# Side-chain changes in a minibinder against an Arf-GAP domain-containing protein

The starting design was a helical minibinder of 89 residues. Its target was an Arf-GAP domain-containing protein from flowering plants (Mesangiospermae), possibly a single domain of it. All structures and outcomes here were computed rather than measured, and real binding may differ.

Target sequence: MNEKANVSKELNAKHKKILEGLLKLPENKECADCKAKGPRWASVNLGIFICMQCSGIHRSLGVHISKVRSATLDTWLPEQVAFIQHMGNEKANNYWEAELPPNYDRVGIENFIRAKYVS

Starting design: MSLAEQIESTKEMIRMDTSIMDDLLALMRKLAPLIAAAIAAGLTGTPEYKHRKRMYDAYKKHYKFNRMKKKDKKRELARVQRAYKAANQ

Here is the predicted structure of the unmutated complex.
Amino acid sequence: MNEKANVSKELNAKHKKILEGLLKLPENKECADCKAKGPRWASVNLGIFICMQCSGIHRSLGVHISKVRSATLDTWLPEQVAFIQHMGNEKANNYWEAELPPNYDRVGIENFIRAKYVS
Amino acid sequence: MSLAEQIESTKEMIRMDTSIMDDLLALMRKLAPLIAAAIAAGLTGTPEYKHRKRMYDAYKKHYKFNRMKKKDKKRELARVQRAYKAANQ
Repeated sequence: MNEKANVSKELNAKHKKILEGLLKLPENKECADCKAKGPRWASVNLGIFICMQCSGIHRSLGVHISKVRSATLDTWLPEQVAFIQHMGNEKANNYWEAELPPNYDRVGIENFIRAKYVS
Repeated sequence: MSLAEQIESTKEMIRMDTSIMDDLLALMRKLAPLIAAAIAAGLTGTPEYKHRKRMYDAYKKHYKFNRMKKKDKKRELARVQRAYKAANQ
């Protein structure tokens, strides 16, 4: 069932304001994966902000691994907004990048993302 | 957001984490007997086995991620509930 039909225009506007504020936090100013500045996309189940390129890669992983939404254009469920408020890129990467060596090369970003979340 | 609203929001996030964990366990449960059968048959070198094992391990890692999220939220819920109780004393 598509629960997005239950989000009012007023609640959606409130959510957009919240997401805009989160994008200004220092930990969320860079893509969680490739570190590109100004991410405008998100994985709502991983609780991370990602750039457009990485969002495309995340879509290829499957919905049980990553559910992608635009932080600026899509309607989010209230629990998705609440979750990303609690998570963010720093907390998420404390888990997903806990075992990465320092200065790990991210140039092969598709292979990096697949190894990070699928392997 | 009021403390009462924070409590309800945190409870809902815990329910979401739990639902995701249940879905991941269901996926793992479907894969486990196929993996076990392949091991018993000596077929661990096949592409089918390697793919199933990779997905099983990924779902397990995501299950653990969601378990950590849920645990963190349970601690936050306890903290907010204590603040709410103190504010209403």

The binder rested on the target with two helices. On helix 1, M13, M16 and L27 lay against the target's A82, E79 and H64, respectively. Helix 2 supplied most of the interface. Its R54 and A58 met the target's V118, and its Y59 met the target's I65. Binder H62 sat against the target's I65, W96 and Y117 and hydrogen-bonded to the backbone of that tyrosine.

Binder F65 lay among the target's L46, M87, Y95 and W96, while binder K61 and M68 also touched target Y95. Farther along, binder K69 leaned on target F83 and hydrogen-bonded to the backbone of target N45.

Each variant was built on the best design so far, called the baseline, and compared with it.

## Variant 1: F65->H

Following F65->H, the binder was predicted to bind the target far more weakly. The phenylalanine on helix 2 had nestled among the target's L46, M87, Y95 and W96. The histidine variant could not be placed reliably, so its contacts were unknown. Histidine's ring is smaller and more polar, and probably suited these hydrophobic neighbours poorly. The starting design remained the baseline.

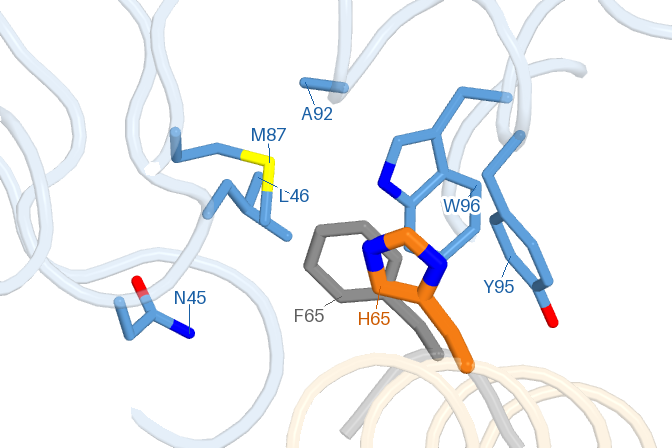
F65->H is laid onto the earlier design's pose, with the old side chain gray, the new one orange and target residues, including L46, M87, Y95 and W96, blue. The close-ups each come from a single predicted structure, whose polar contacts are dashed; the discussion ignores those that don't recur across predictions.

## Variant 2: K73->L

K73->L against the baseline gave a large advantage in predicted binding to the variant. The lysine on helix 2 had only grazed target F83, whereas the leucine rested against target H86. Leucine offers a nonpolar surface to a ring without bringing a charge into the interface, which may explain the gain.

Elsewhere, binder M16 reached target Q80 and binder I20 reached target N45, while binder K69 lost its hydrogen bond to target N45. The mutation was carried forward.

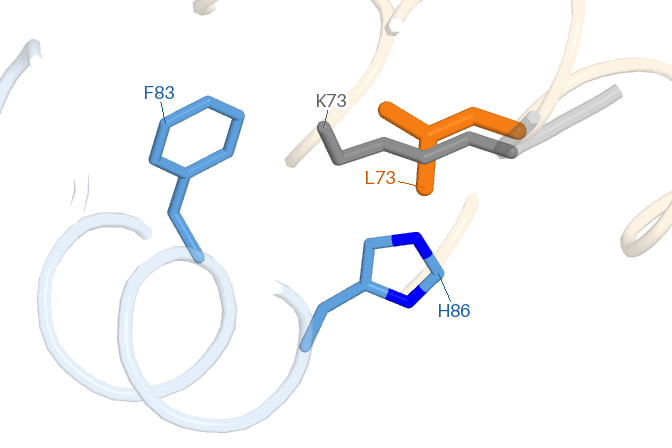
K73->L is shown beside target F83 and H86.

## Variant 3: M13->N/D72->N

The M13->N/D72->N variant was expected to bind far less strongly. On helix 1, M13 had spanned the target's A82, F83 and H86, but the shorter, polar asparagine touched target E79 instead. Position 72 on helix 2 had no consistent target contact with either side chain. Lost methionine packing was the likelier cause, although the mutations were not tested separately. Neither was kept.

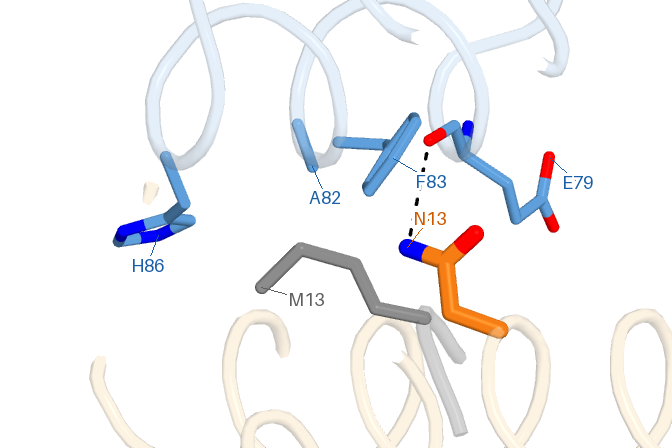
M13->N is shown with target E79, A82, F83 and H86.

## Variant 4: M16->F/R54->V

The M16->F/R54->V variant was modelled as binding about as tightly as the baseline. Binder M16 had lain along the target's E79, Q80 and F83, of which phenylalanine retained only E79. On helix 2, valine scarcely reached target V118, where arginine had packed.

The thinner contacts did not explain the tie. They may have mattered little, or the two mutations may have offset each other. The baseline was unchanged.

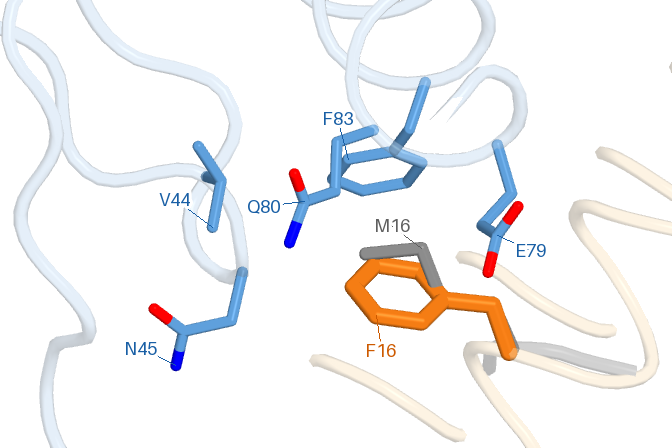
M16->F is shown with target residues including E79, Q80 and F83.

## Variant 5: D17->V

D17->V made predicted binding much weaker. At this helix 1 position, aspartate and valine alike only brushed target F83, so the more hydrophobic side chain brought no real packing. Binder M16 lost its contact with target Q80, and binder E12 no longer sat near the like charge of target E79. These small, opposing shifts did not account for so large a drop. The variant was set aside.

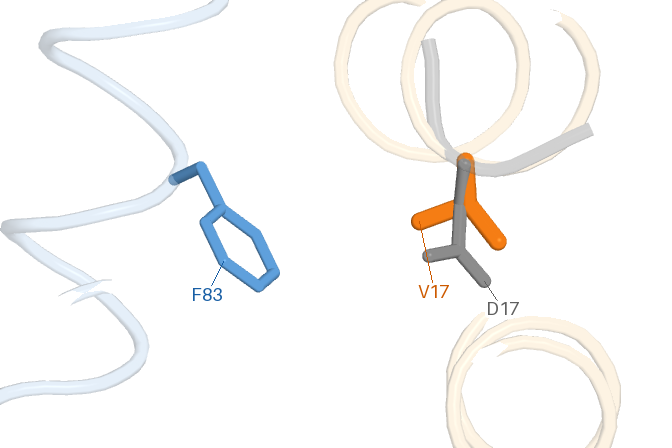
D17->V is shown next to target F83.

## Variant 6: Y59->N/E76->N

What Y59->N/E76->N did to computed binding was weaken it greatly. On helix 2, Y59 had covered target I65 and E76 had hydrogen-bonded to target H86. Neither asparagine held a lasting contact, plausibly because each was shorter than the residue it replaced.

Helix 1 also loosened: its M13 left target H86, and its M16 left target Q80 and F83. Binder K64 gained a contact with target Y95. The loss could not be assigned to either mutation alone, and both were dropped.

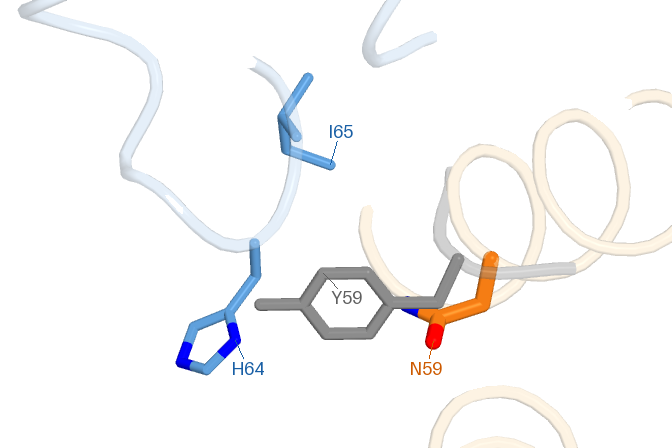
Y59->N is shown with target H64 and I65.

## Variant 7: F65->I

Following F65->I, the binder was expected to bind much more weakly. No dependable arrangement of the complex emerged to compare with phenylalanine's packing against the target's L46, M87, Y95 and W96. Isoleucine is hydrophobic but shorter and branched near the backbone, so the result suggested that this site needed the reach and flat shape of the ring as well. Binder F65 was retained.

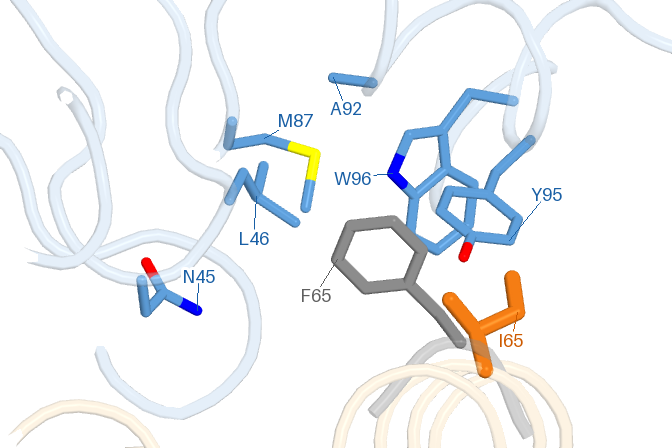
F65->I is shown among target residues including L46, M87, Y95 and W96.

## Variant 8: D17->V/R52->N

With D17->V/R52->N set against the baseline, the advantage in predicted binding went to the variant. This time the valine on helix 1 packed against target F83, which aspartate had only skimmed. Position 52 on helix 2 made no stable target contact as arginine or asparagine, and binder I20 lost its contact with target N45.

D17->V alone had fared much worse on the same baseline, so R52->N made the difference when valine was present. It may have altered how the helices settled, but the contacts did not show how, and it was never tried alone. Both mutations were carried forward, joining K73->L.

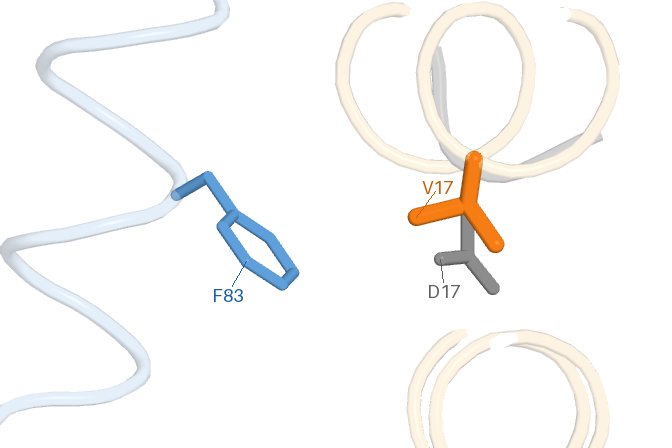
D17->V is shown with target F83.

## Variant 9: R54->L/F65->M

The R54->L/F65->M variant was predicted to bind far less strongly. In the baseline, binder R54 had met target V118, and binder F65 had occupied the patch formed by target L46, M87, Y95 and W96. The variant's placement was too uncertain for contacts to be read.

A flexible methionine may have been a poor substitute for a rigid ring. That would agree with the other replacements of binder F65, although a contribution from R54->L could not be excluded. Neither mutation was kept.

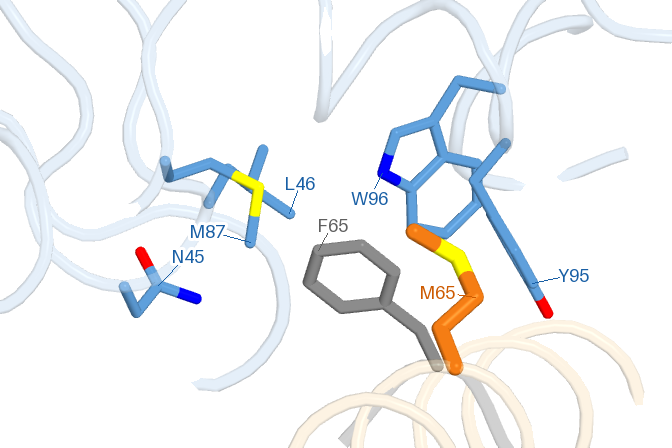
F65->M is laid onto the earlier design's pose, with target N45, L46, M87, Y95 and W96.

## Variant 10: H62->M

The H62->M variant was computed to bind much less tightly than the baseline. The histidine on helix 2 had done two jobs, fitting against the target's I65, W96 and Y117 and hydrogen-bonding to the backbone of target Y117. Methionine's side chain has no ring and cannot donate that bond. Either shortcoming could have mattered, but the variant gave no trustworthy structure of the complex to check. Binder H62 stayed.

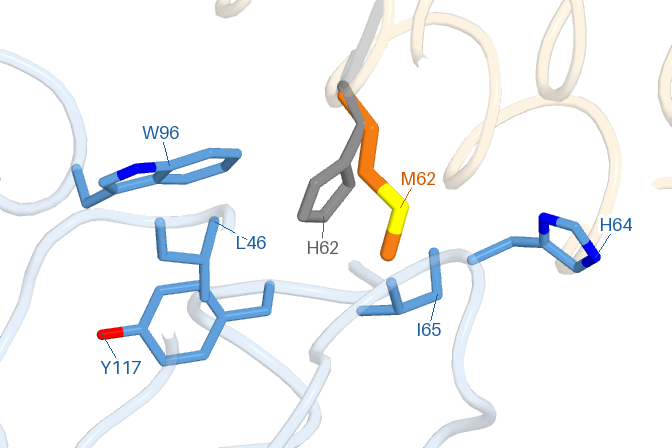
H62->M is laid onto the earlier design's pose, with target residues including I65, W96 and Y117.

## Variant 11: K61->F

K61->F made modelled binding far weaker. The lysine on helix 2 had lain against target W96 and hydrogen-bonded to the backbone of target K116. Phenylalanine lost both interactions and touched target S119, while the hydrogen bond from the binder's backbone to target Y95 survived.

Lysine combines a slender hydrocarbon stem with a polar tip, which probably suited a site offering both an aromatic ring and backbone oxygen. The mutation was not kept.

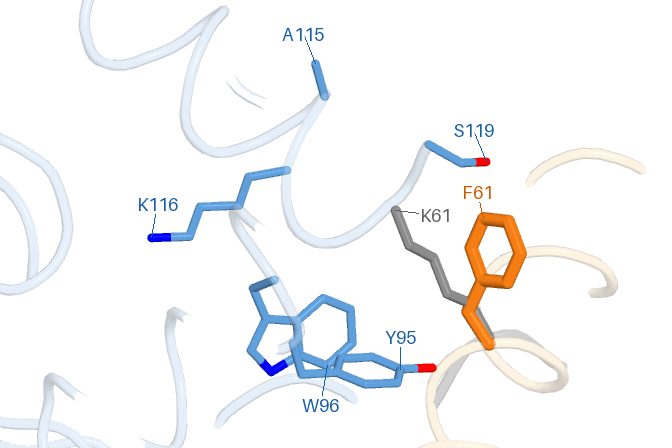
K61->F is shown with target residues including Y95, W96, K116 and S119.

## Variant 12: V17->A

The predicted effect of V17->A was to weaken binding. Valine on helix 1 had rested on target F83, whereas alanine made no persistent contact. A single methyl group was probably too short to reach the ring, suggesting that valine's packing was useful in this baseline, which included binder N52. The valine was retained.

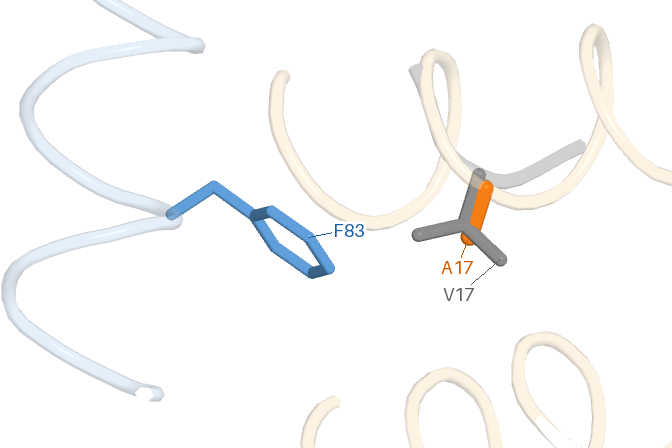
V17->A is shown beside target F83.

## Variant 13: M55->R

Following M55->R, the binder was expected to bind about as strongly as before. Neither side chain at this helix 2 position engaged the target consistently, which may be why the added charge was tolerated. The backbone hydrogen bond from binder K61 to target Y95 disappeared without an evident penalty. The baseline kept its methionine.

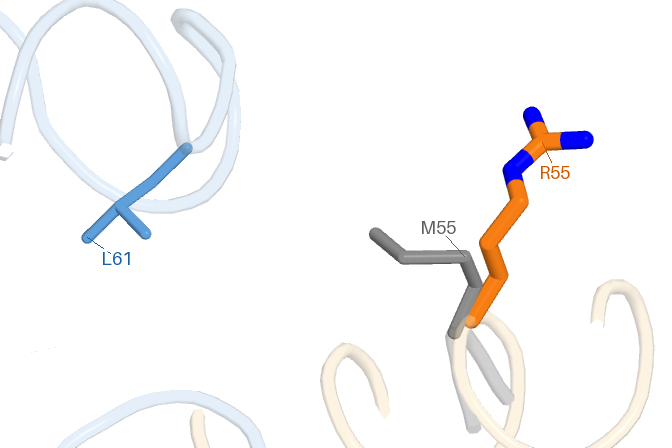
M55->R is shown with target L61.

## Variant 14: M68->F

M68->F against the baseline was a tie in predicted binding. Methionine and phenylalanine on helix 2 both lay against target Y95, and binder K61 again lost its backbone hydrogen bond to that residue. Either hydrophobic side chain seemed able to cover the tyrosine, with no net benefit from a ring. The mutation was not carried forward.

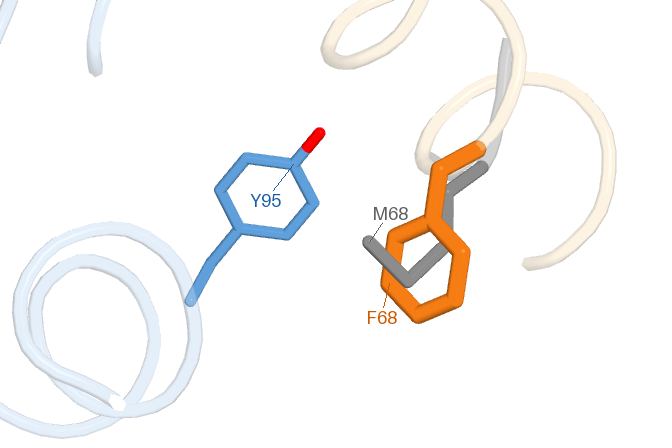
M68->F is shown next to target Y95.

## Variant 15: Q81->E

The Q81->E variant was predicted to bind about as strongly as the baseline. This position lay toward the end of helix 2, where neither glutamine nor glutamate made regular contact with the target. The new negative charge was presumably too remote to matter. The baseline stood.

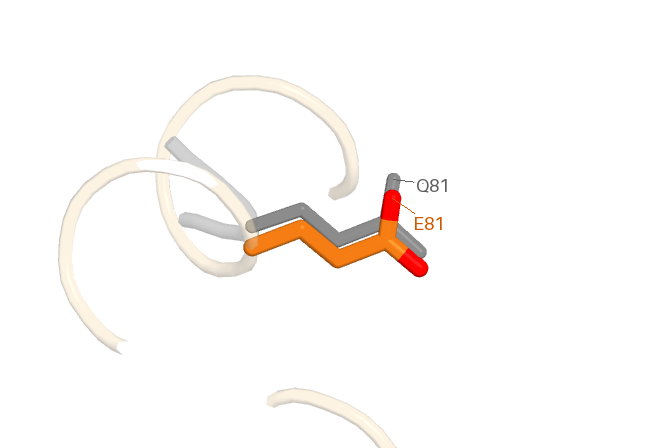
Q81->E is shown with no target residue close enough to be drawn.

## Variant 16: K69->A

The K69->A variant was modelled as binding more tightly than the baseline. The lysine on helix 2 had touched the target's F83 and M87, and alanine kept only the F83 contact. Elsewhere, binder M55 gained packing against target V118, and binder F65 against target A92.

The lysine's hydrogen bond to target N45 had already gone with K73->L, leaving a long, charged side chain beside hydrophobic residues. Trimming it may have eased that mismatch and let helix 2 sit closer. The mutation was carried forward.

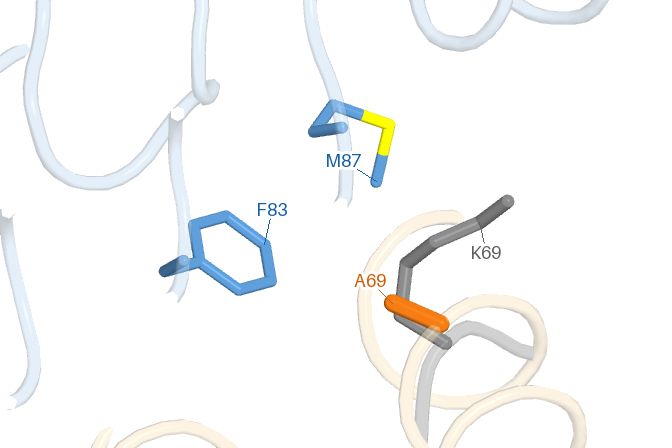
K69->A is shown with target F83 and M87.

## Variant 17: E12->G

E12->G made no appreciable difference to predicted binding. The glutamate on helix 1 had sat near the like charge of target E79, which glycine hardly touched. Removing a repulsion can help, but glycine also tends to destabilize helices. The effects may have cancelled, or the repulsion may have been mild. The baseline kept its glutamate.

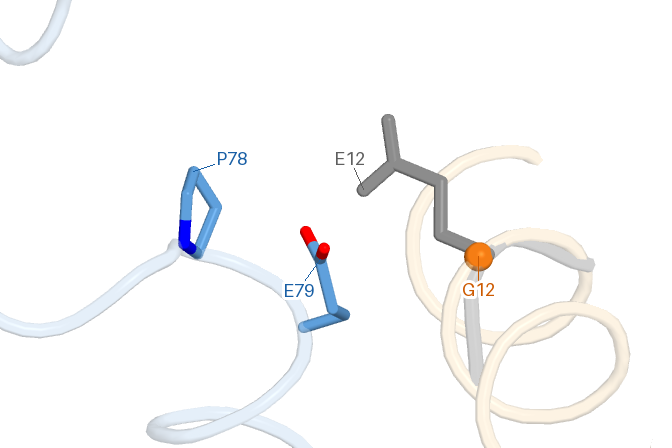
E12->G is shown with target P78 and E79.

## The final design

The best design overall was variant 16, carrying D17->V/R52->N/K69->A/K73->L. Its predicted binding was far stronger than that of the starting design, and its interface was modelled with confidence.

Final sequence: MSLAEQIESTKEMIRMVTSIMDDLLALMRKLAPLIAAAIAAGLTGTPEYKHNKRMYDAYKKHYKFNRMAKKDLKRELARVQRAYKAANQ

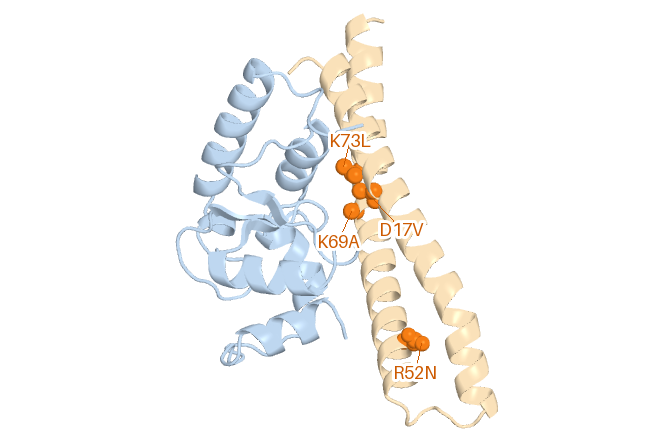
The whole final complex is shown with the target pale blue, the binder pale orange and the side chains that differ from the start as orange spheres.

## What this target wants from a binder

The predictions favored an interface centred on helix 2. They called for phenylalanine at binder position 65, against the target's L46, M87, A92, Y95 and W96. Beside it, they favored binder H62 and K61, which both combined packing on target W96 with hydrogen bonds to the target's C-terminal residues.

Around the target's F83 and H86, the predictions favored nonpolar side chains of suitable size: the binder's long M13, its L73 and its small A69. Binder V17 was favored together with N52, but fared much worse than aspartate alongside R52. Binder positions 12, 55, 68 and 81 tolerated the replacements tried, as did 16 and 54 when changed together.

The predictions argued against histidine or isoleucine at binder position 65, and probably methionine too, as well as methionine at 62 and phenylalanine at 61. They also disfavored asparagine in place of binder M13, Y59 or E76, although that evidence came only from paired mutations. Added hydrophobicity was not enough in itself, and was favored only where the side chain fitted the neighbouring target surface.